# An antibody Fv against the cold shock protein ScoF

This site on ScoF, a bacterial cold shock protein, poses a problem of mixed chemistry. Exposed phenylalanines share a small β-sheet with lysine and arginine, and the surrounding loops put acids right beside bases. A binder has to cover the rings while negotiating charges of both signs.

The target sequence: MAEGTIKRLTDKGFGFIDTGTDKDMFFHMSNLEGVRYEELHEGQRVSYTPGEGPKGPRAENVKPV

The starting Fv: VH: QVQLQQSGPRLVRPSQTLSLTCAISGDSIPLSNNSWNWIRQSPSRGLEWLGYTYVGYVEENDYAVSVKSRITVNPDTSRNQFTLQLNSVTPEDTALYYCARDLSSSSLAYWGQGTLVTVSS VL: QSALTQPASVSGSPGQSITISCTGTSSNIGYSNFVSWYQQHPDKAPKVLLYYVSKRASGVSSRFSGSKSGNTASLTISGLQAEDQADYHCSSEDSSKNYVFGGGTKLTVL

Backbone model:
Amino acid sequence: MAEGTIKRLTDKGFGFIDTGTDKDMFFHMSNLEGVRYEELHEGQRVSYTPGEGPKGPRAENVKPV
Amino acid sequence: QVQLQQSGPRLVRPSQTLSLTCAISGDSIPLSNNSWNWIRQSPSRGLEWLGYTYVGYVEENDYAVSVKSRITVNPDTSRNQFTLQLNSVTPEDTALYYCARDLSSSSLAYWGQGTLVTVSS
Amino acid sequence: QSALTQPASVSGSPGQSITISCTGTSSNIGYSNFVSWYQQHPDKAPKVLLYYVSKRASGVSSRFSGSKSGNTASLTISGLQAEDQADYHCSSEDSSKNYVFGGGTKLTVL
């Protein structure tokens, strides 16, 4: 499990986590646990499982910390 | 490393469309998970963020409220470039235009060298 | 007018410390920690110094430090050197997801 800060939330149900590296971590609302997408805010700390997809880093198991 | 190379005209007449191109080396627009931005700078307004494009798992654009009705930022992933189109320009659009890629935390870490665009008759 | 207020100019002597302020509102500086500082030498593009209020970009000297209190962010440069003479810009992401900039501060090293 890693931790990061939500950098951006879109009105389309996906966002990006600031990982402290040069690459942001994409996440989709279907990978949220224990929270609804509408309850998240930019700047919020989250924990997640780092993953890799065909178009770059992609998070799983995203939840508030 | 990551470099942004700008090109485009330096003089545009009022009511025309301003078009600029930013070519990327050392990174890949659809694989970076970063945003690709346009910013301009003038003595009267300082630095102004204009908008961005993101292409990856999804496609997303967003624009500053002040120009939203006239602006388009388009990726060209086959050429690893992105463009700015600003319609219906006036002399108030005269500025030094920059392209930039963000870093984490909504900062702009990689900048092109700038293109001075003058809007006049 | 710029969304964030910076002093137009600041000066200092070599070896001194100076601080540049950046004042906004609860909708930008007070809204989140997405606050950055840029250095711009004449005829050059801006270069990021600090982001996330106080985190230094790669290769930036520890002489540059940042902080935020309420609606005001601050950049402090210690041990002033001649090459620090430049324009300095602050930026923030506002609650409407626009990036906003300060008007810039010209630093003169005397």

HC and LC mark the binder's heavy and light chains, each numbered sequentially rather than by an antibody scheme. All structures and effects here come from computation, not from experiment. Each mutant is made from the current lead and compared with it, beginning with the starting Fv.

## The heavy-chain loops

Binding with aspartate in place of HC Gly56 is predicted to be weaker. The swap adds a charge to CDR-H2 and restricts a flexible backbone. Either could matter, but neither the starting Fv nor the mutant docks reliably, so there are no contacts to settle the question.

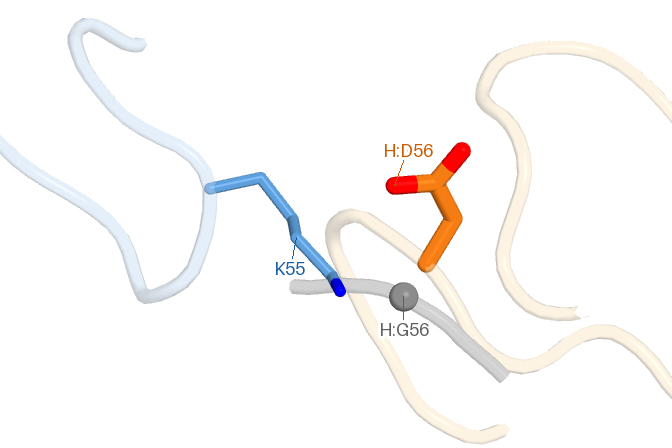
Aspartate in place of HC Gly56 near target Lys55, with the old binder laid onto the new pose, the old residue in gray, the new in orange and the target's in blue. In every panel, a dashed line is a polar contact in that particular model; the text goes by what most predictions agree on, which may be fewer bonds.

In the modelled complex, isoleucine in place of HC Val58 is roughly affinity-neutral. This CDR-H2 side chain gains a carbon and stays branched and hydrophobic. The pose remains uncertain, and the current lead keeps valine.

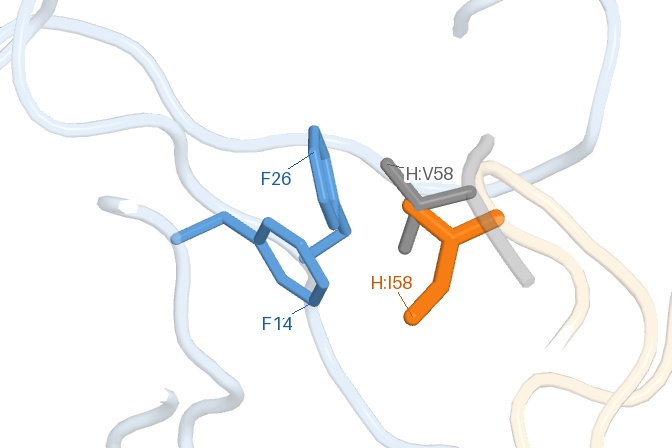
Isoleucine in place of HC Val58, with target Phe14 and Phe26.

With arginine in place of HC Ser105, predicted binding stays about where it was. A long cation replaces a small hydroxyl in CDR-H3 without defining how the Fv sits, and the swap is not kept.

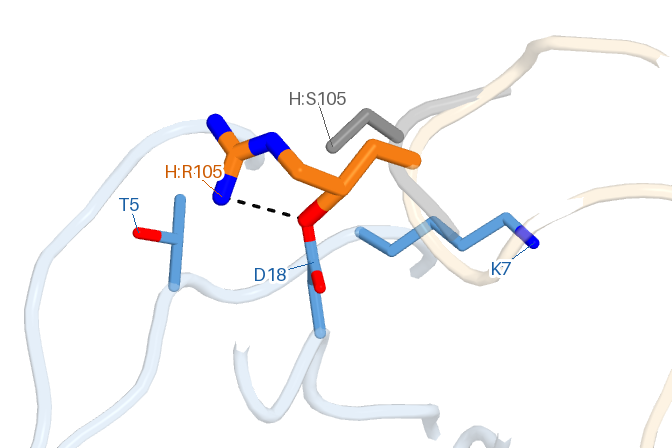
Arginine in place of HC Ser105, with target Thr5, Lys7 and Asp18.

Were the binder to take aspartate in place of HC Leu31, the expected result would be a loss in binding. A carboxylate in CDR-H1 would cost more to bury than leucine, though without a dependable pose that explanation is only a guess.

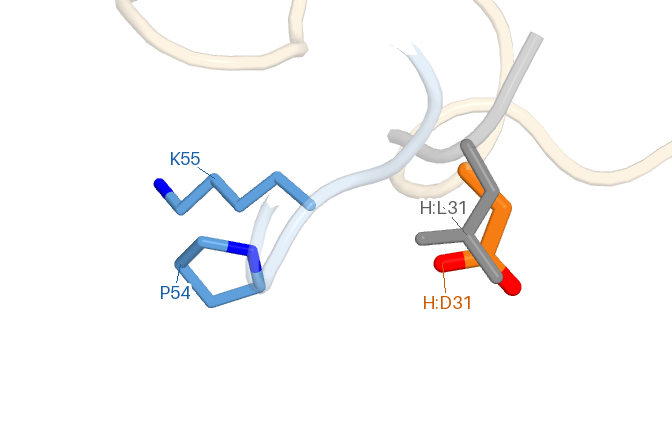
Aspartate in place of HC Leu31, with target Pro54 and Lys55.

Binding after lysine goes in place of HC Tyr57 is computed to be weaker. CDR-H2 trades a broad ring for a flexible, charged chain. The lost aromatic surface may be the cause, but the docking is too uncertain to tell.

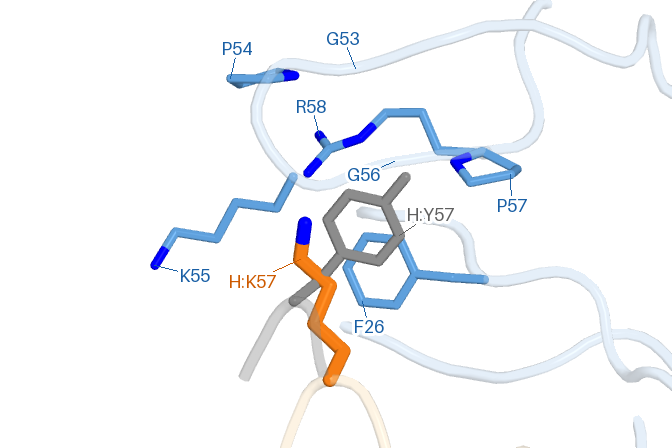
Lysine in place of HC Tyr57, with target Phe26 and the stretch from Gly53 to Arg58.

Lysine in place of HC Asn33, together with phenylalanine in place of HC Val58, is predicted to reduce affinity. CDR-H1 gains a positive charge while CDR-H2 gains bulk. With both changing at once and no trustworthy contacts, neither can be singled out.

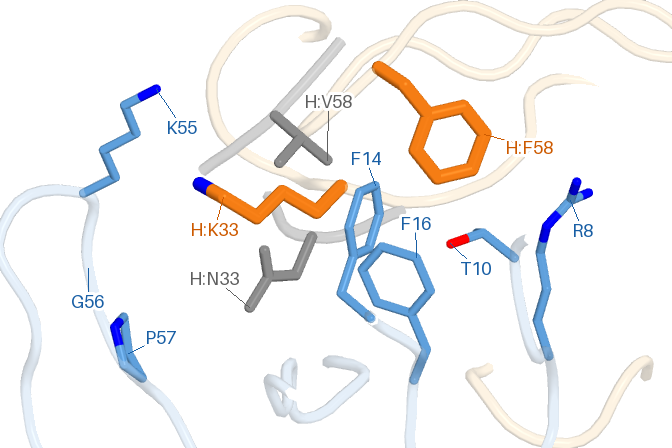
Lysine in place of HC Asn33 and phenylalanine in place of HC Val58, with target residues including Arg8, Phe14, Phe16 and Lys55.

With phenylalanine in place of HC Tyr57, modelled binding goes down. The ring survives and only the hydroxyl is removed. The pose is still unresolved, but since lysine also fares worse, the position seems to prefer the whole phenol.

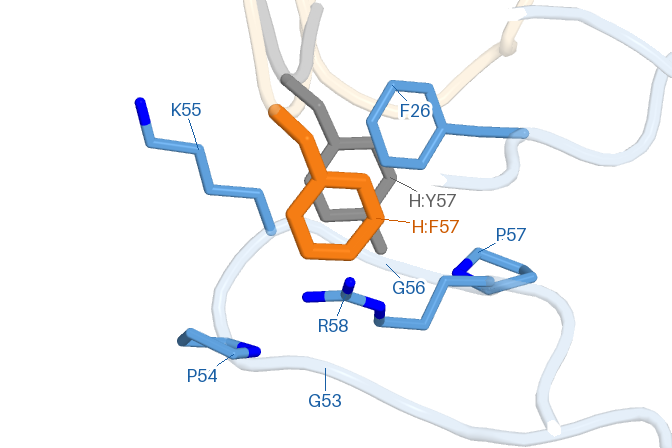
Phenylalanine in place of HC Tyr57, with target Phe26 and the stretch from Gly53 to Arg58.

Were the binder to take asparagine in place of HC Leu103 and aspartate in place of HC Ser106, we would expect essentially no change in binding. CDR-H3 becomes more polar and more acidic, yet finds no definite seat. The swaps could each be neutral or could cancel, and neither is kept.

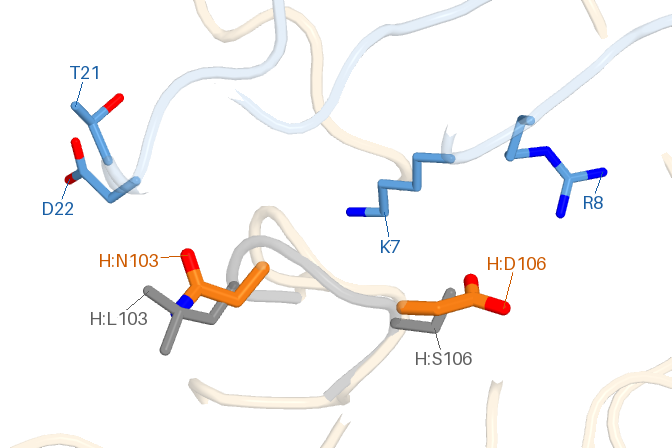
Asparagine in place of HC Leu103 and aspartate in place of HC Ser106, with target Lys7, Arg8, Thr21 and Asp22.

Binding with tyrosine in place of HC Asn34 is predicted to be weaker. A large ring may fit CDR-H1 less easily than a compact amide, although no reliable geometry is available to show it. The starting Fv remains the current lead.

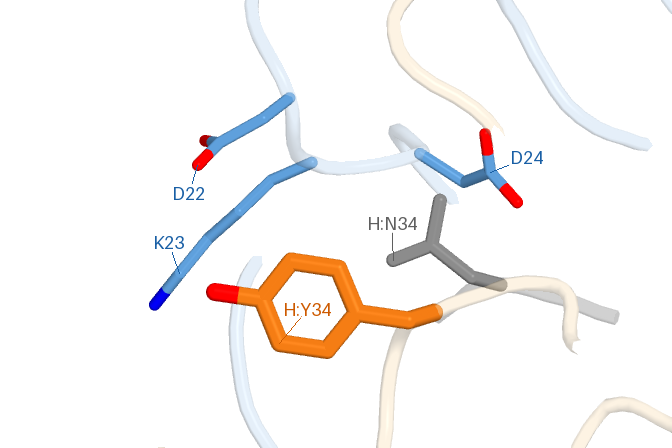
Tyrosine in place of HC Asn34, with target Asp22, Lys23 and Asp24.

## Around target Lys7, Arg8 and the acidic loops

In the computed complex, arginine in place of LC Glu93 enhances affinity. The glutamate had no assignable partners, but the mutant has a pose we can read. From CDR-L3, the arginine forms a salt bridge with target Glu42 and a hydrogen bond to the backbone of target Lys7. It also lies near the positive charge of target Arg8, a cost that the new pairings apparently outweigh. This mutant becomes the current lead.

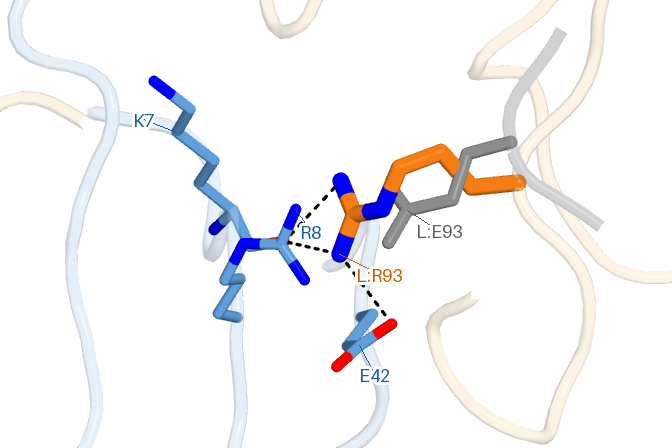
Arginine in place of LC Glu93, with target Lys7, Arg8 and Glu42.

With aspartate in place of HC Ser35, predicted binding goes up. This CDR-H1 serine made no consistent contact, whereas the carboxylate forms salt bridges with target Lys7 and Arg8, neighbours on a strand. Those attractions presumably pay for its closeness to target Asp24. Elsewhere, HC Ser104 comes to rest against target Asp18. The swap is carried forward alongside LC Arg93.

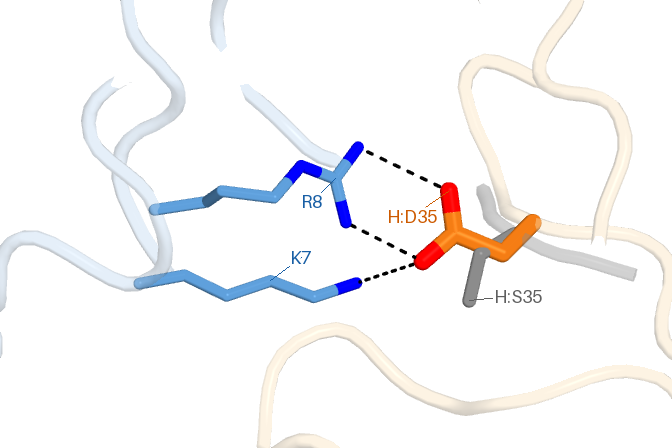
Aspartate in place of HC Ser35, with target Lys7 and Arg8.

Were the current lead to take aspartate in place of HC Asn33, the predicted result would be weaker binding. The asparagine shares a main-chain hydrogen bond with target Asp24. Aspartate keeps it and adds packing and a salt bridge with target Lys23, so the contacts alone do not explain the loss. Perhaps another carboxylate is costly beside a target loop that already carries Asp22 and Asp24. Asparagine stays.

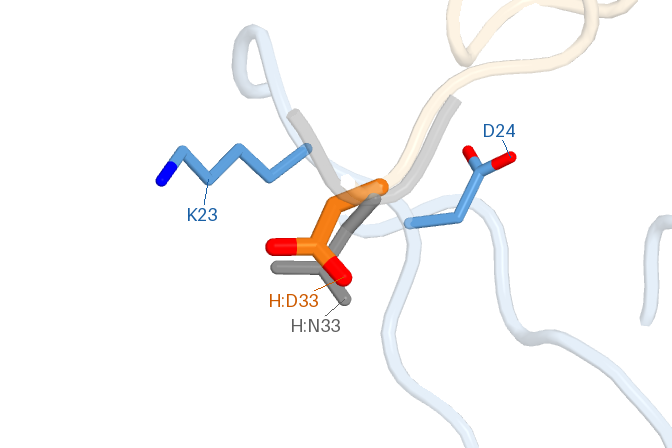
Aspartate in place of HC Asn33, with target Lys23 and Asp24.

## The aromatic patch and the rim of the site

Binding with aspartate in place of HC Glu60 and leucine in place of LC Phe34 is predicted to be much stronger. In CDR-H2, the shorter acid still lies against target Phe14 and now forms a salt bridge with target Lys12. In CDR-L1, leucine covers target Lys7, Glu42 and Gly43, just as the ring did.

The interface also adjusts elsewhere. HC Ser105 meets target Lys7, the HC Ser106 backbone bonds to target Asp18, and HC Asp102 approaches the like charge of target Asp24. HC Ser104 lets go of target Asp18 and Thr21, and LC Arg93 loses its bond to the target Lys7 backbone. The new salt bridge is a plausible contributor, but the gain belongs to the pair of swaps, and both enter the current lead.

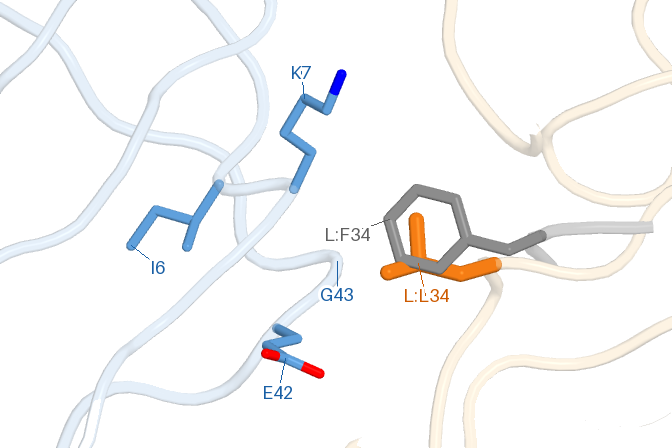
Leucine in place of LC Phe34, with target Ile6, Lys7, Glu42 and Gly43.

In this new background, aspartate in place of HC Asn33 is computed to reduce affinity sharply. The asparagine now nestles against both Lys23 and Asp24 of the target. Aspartate retains the main-chain bond and the Lys23 contact, but no longer packs against Asp24 and forms no salt bridge.

Backbone hydrogen bonds from HC Leu31 to target Lys23 and from HC Ser106 to target Asp18 also disappear. HC Asp102 gains a backbone bond to target Lys7 and moves off target Asp24, evidently too little to compensate. Both backgrounds suggest that an acid suits this position poorly.

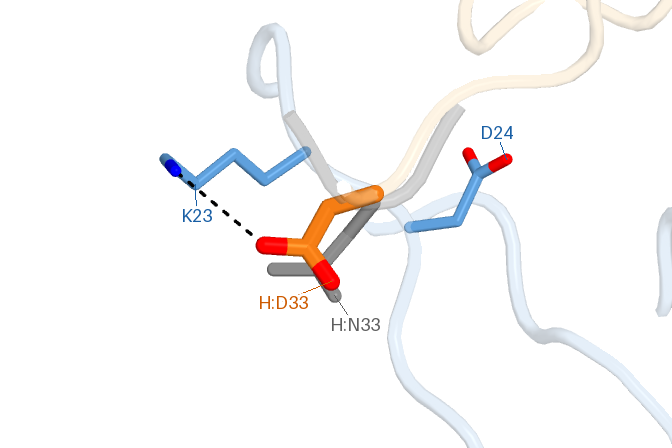
Aspartate in place of HC Asn33, beside target Lys23 and Asp24.

With serine in place of HC Asp60, predicted binding falls steeply. Serine still touches target Phe14 but cannot form the salt bridge with target Lys12. HC Asn34 gains a hydrogen bond to target Lys7, while HC Asn33 loses its packing against target Asp24 and HC Ser106 its backbone bond to target Asp18. Neither serine nor glutamate pairs with the lysine, which suggests that both charge and length matter. Aspartate is retained, and the separate contribution of LC Leu34 remains unknown.

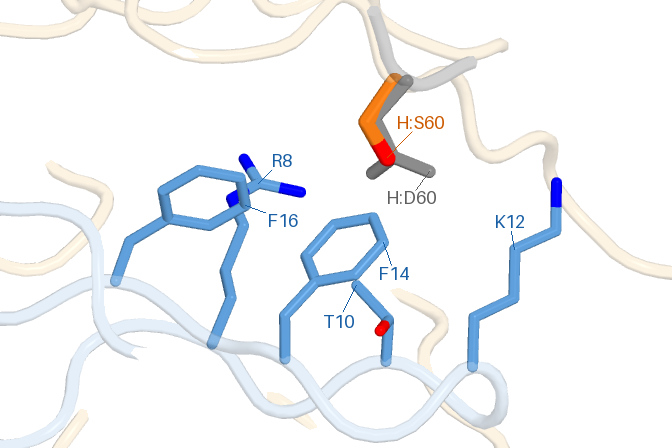
Serine in place of HC Asp60, with target Arg8, Thr10, Lys12, Phe14 and Phe16.

Were the current lead to take isoleucine in place of HC Val58, the expected result would be a large loss in binding. Valine sits against target Phe14, Phe16 and Phe26, whereas isoleucine, though larger, loses Phe16. HC Asp35 gains packing against target Arg8, but HC Asn33 loses it with target Asp24, as does LC Leu34 with target Lys7. The extra carbon probably disturbs a close fit and shifts the Fv. The same swap was neutral in the starting Fv, perhaps because there was no settled fit to disturb.

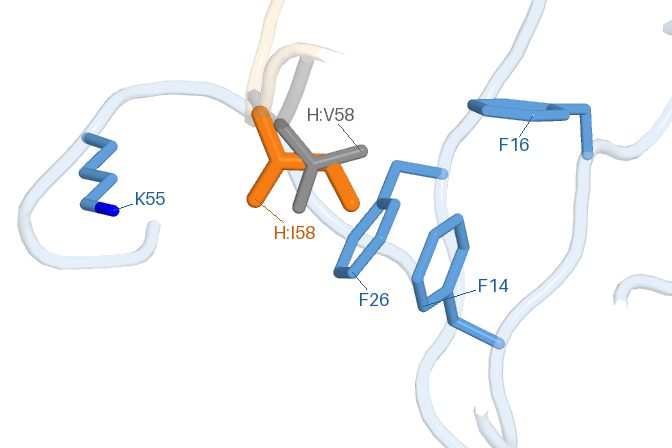
Isoleucine in place of HC Val58, with target Phe14, Phe16, Phe26 and Lys55.

## The whole interface

The best design carries HC Asp35, HC Asp60, LC Leu34 and LC Arg93. It has a confidently modelled interface and is predicted to bind far better than the starting Fv.

Its sequence: VH: QVQLQQSGPRLVRPSQTLSLTCAISGDSIPLSNNDWNWIRQSPSRGLEWLGYTYVGYVEDNDYAVSVKSRITVNPDTSRNQFTLQLNSVTPEDTALYYCARDLSSSSLAYWGQGTLVTVSS VL: QSALTQPASVSGSPGQSITISCTGTSSNIGYSNLVSWYQQHPDKAPKVLLYYVSKRASGVSSRFSGSKSGNTASLTISGLQAEDQADYHCSSRDSSKNYVFGGGTKLTVL

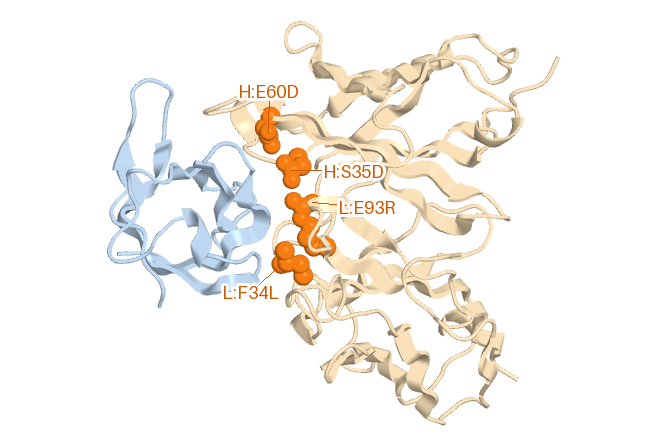
The whole final complex, with the target in pale blue, the binder in pale orange and the side chains that differ from the start as orange spheres.

The predictions favor charges matched to local partners. Acids belong at HC Asp35, facing target Lys7 and Arg8, and at HC Asp60, facing target Lys12, while the unchanged HC Asp102 also pairs with target Lys7. Bases belong opposite target Glu42, where LC Arg93 joins the original LC Lys97.

Over the target's phenylalanines, they favor a compact hydrophobe at HC Val58 with tyrosines nearby. HC Tyr54 covers target Phe16. HC Tyr57 lies across target Phe26 and the loop around Lys55, and its hydrogen bond to target Arg58 may explain the preference for a hydroxyl. Along the target's Asp22 to Asp24 loop, they favor the small neutral amides of HC Asn33 and Asn34, residues that bond to the target backbone.

The changes to avoid, on these predictions, are acids at HC positions 31, 33 and 56, a large ring at HC 34, lysine or phenylalanine at HC 57, extra bulk at HC 58 and loss of the short acid at HC 60. The warnings for HC 31, 34, 56 and 57 are less secure, because they come from mutants whose placement on the target is uncertain.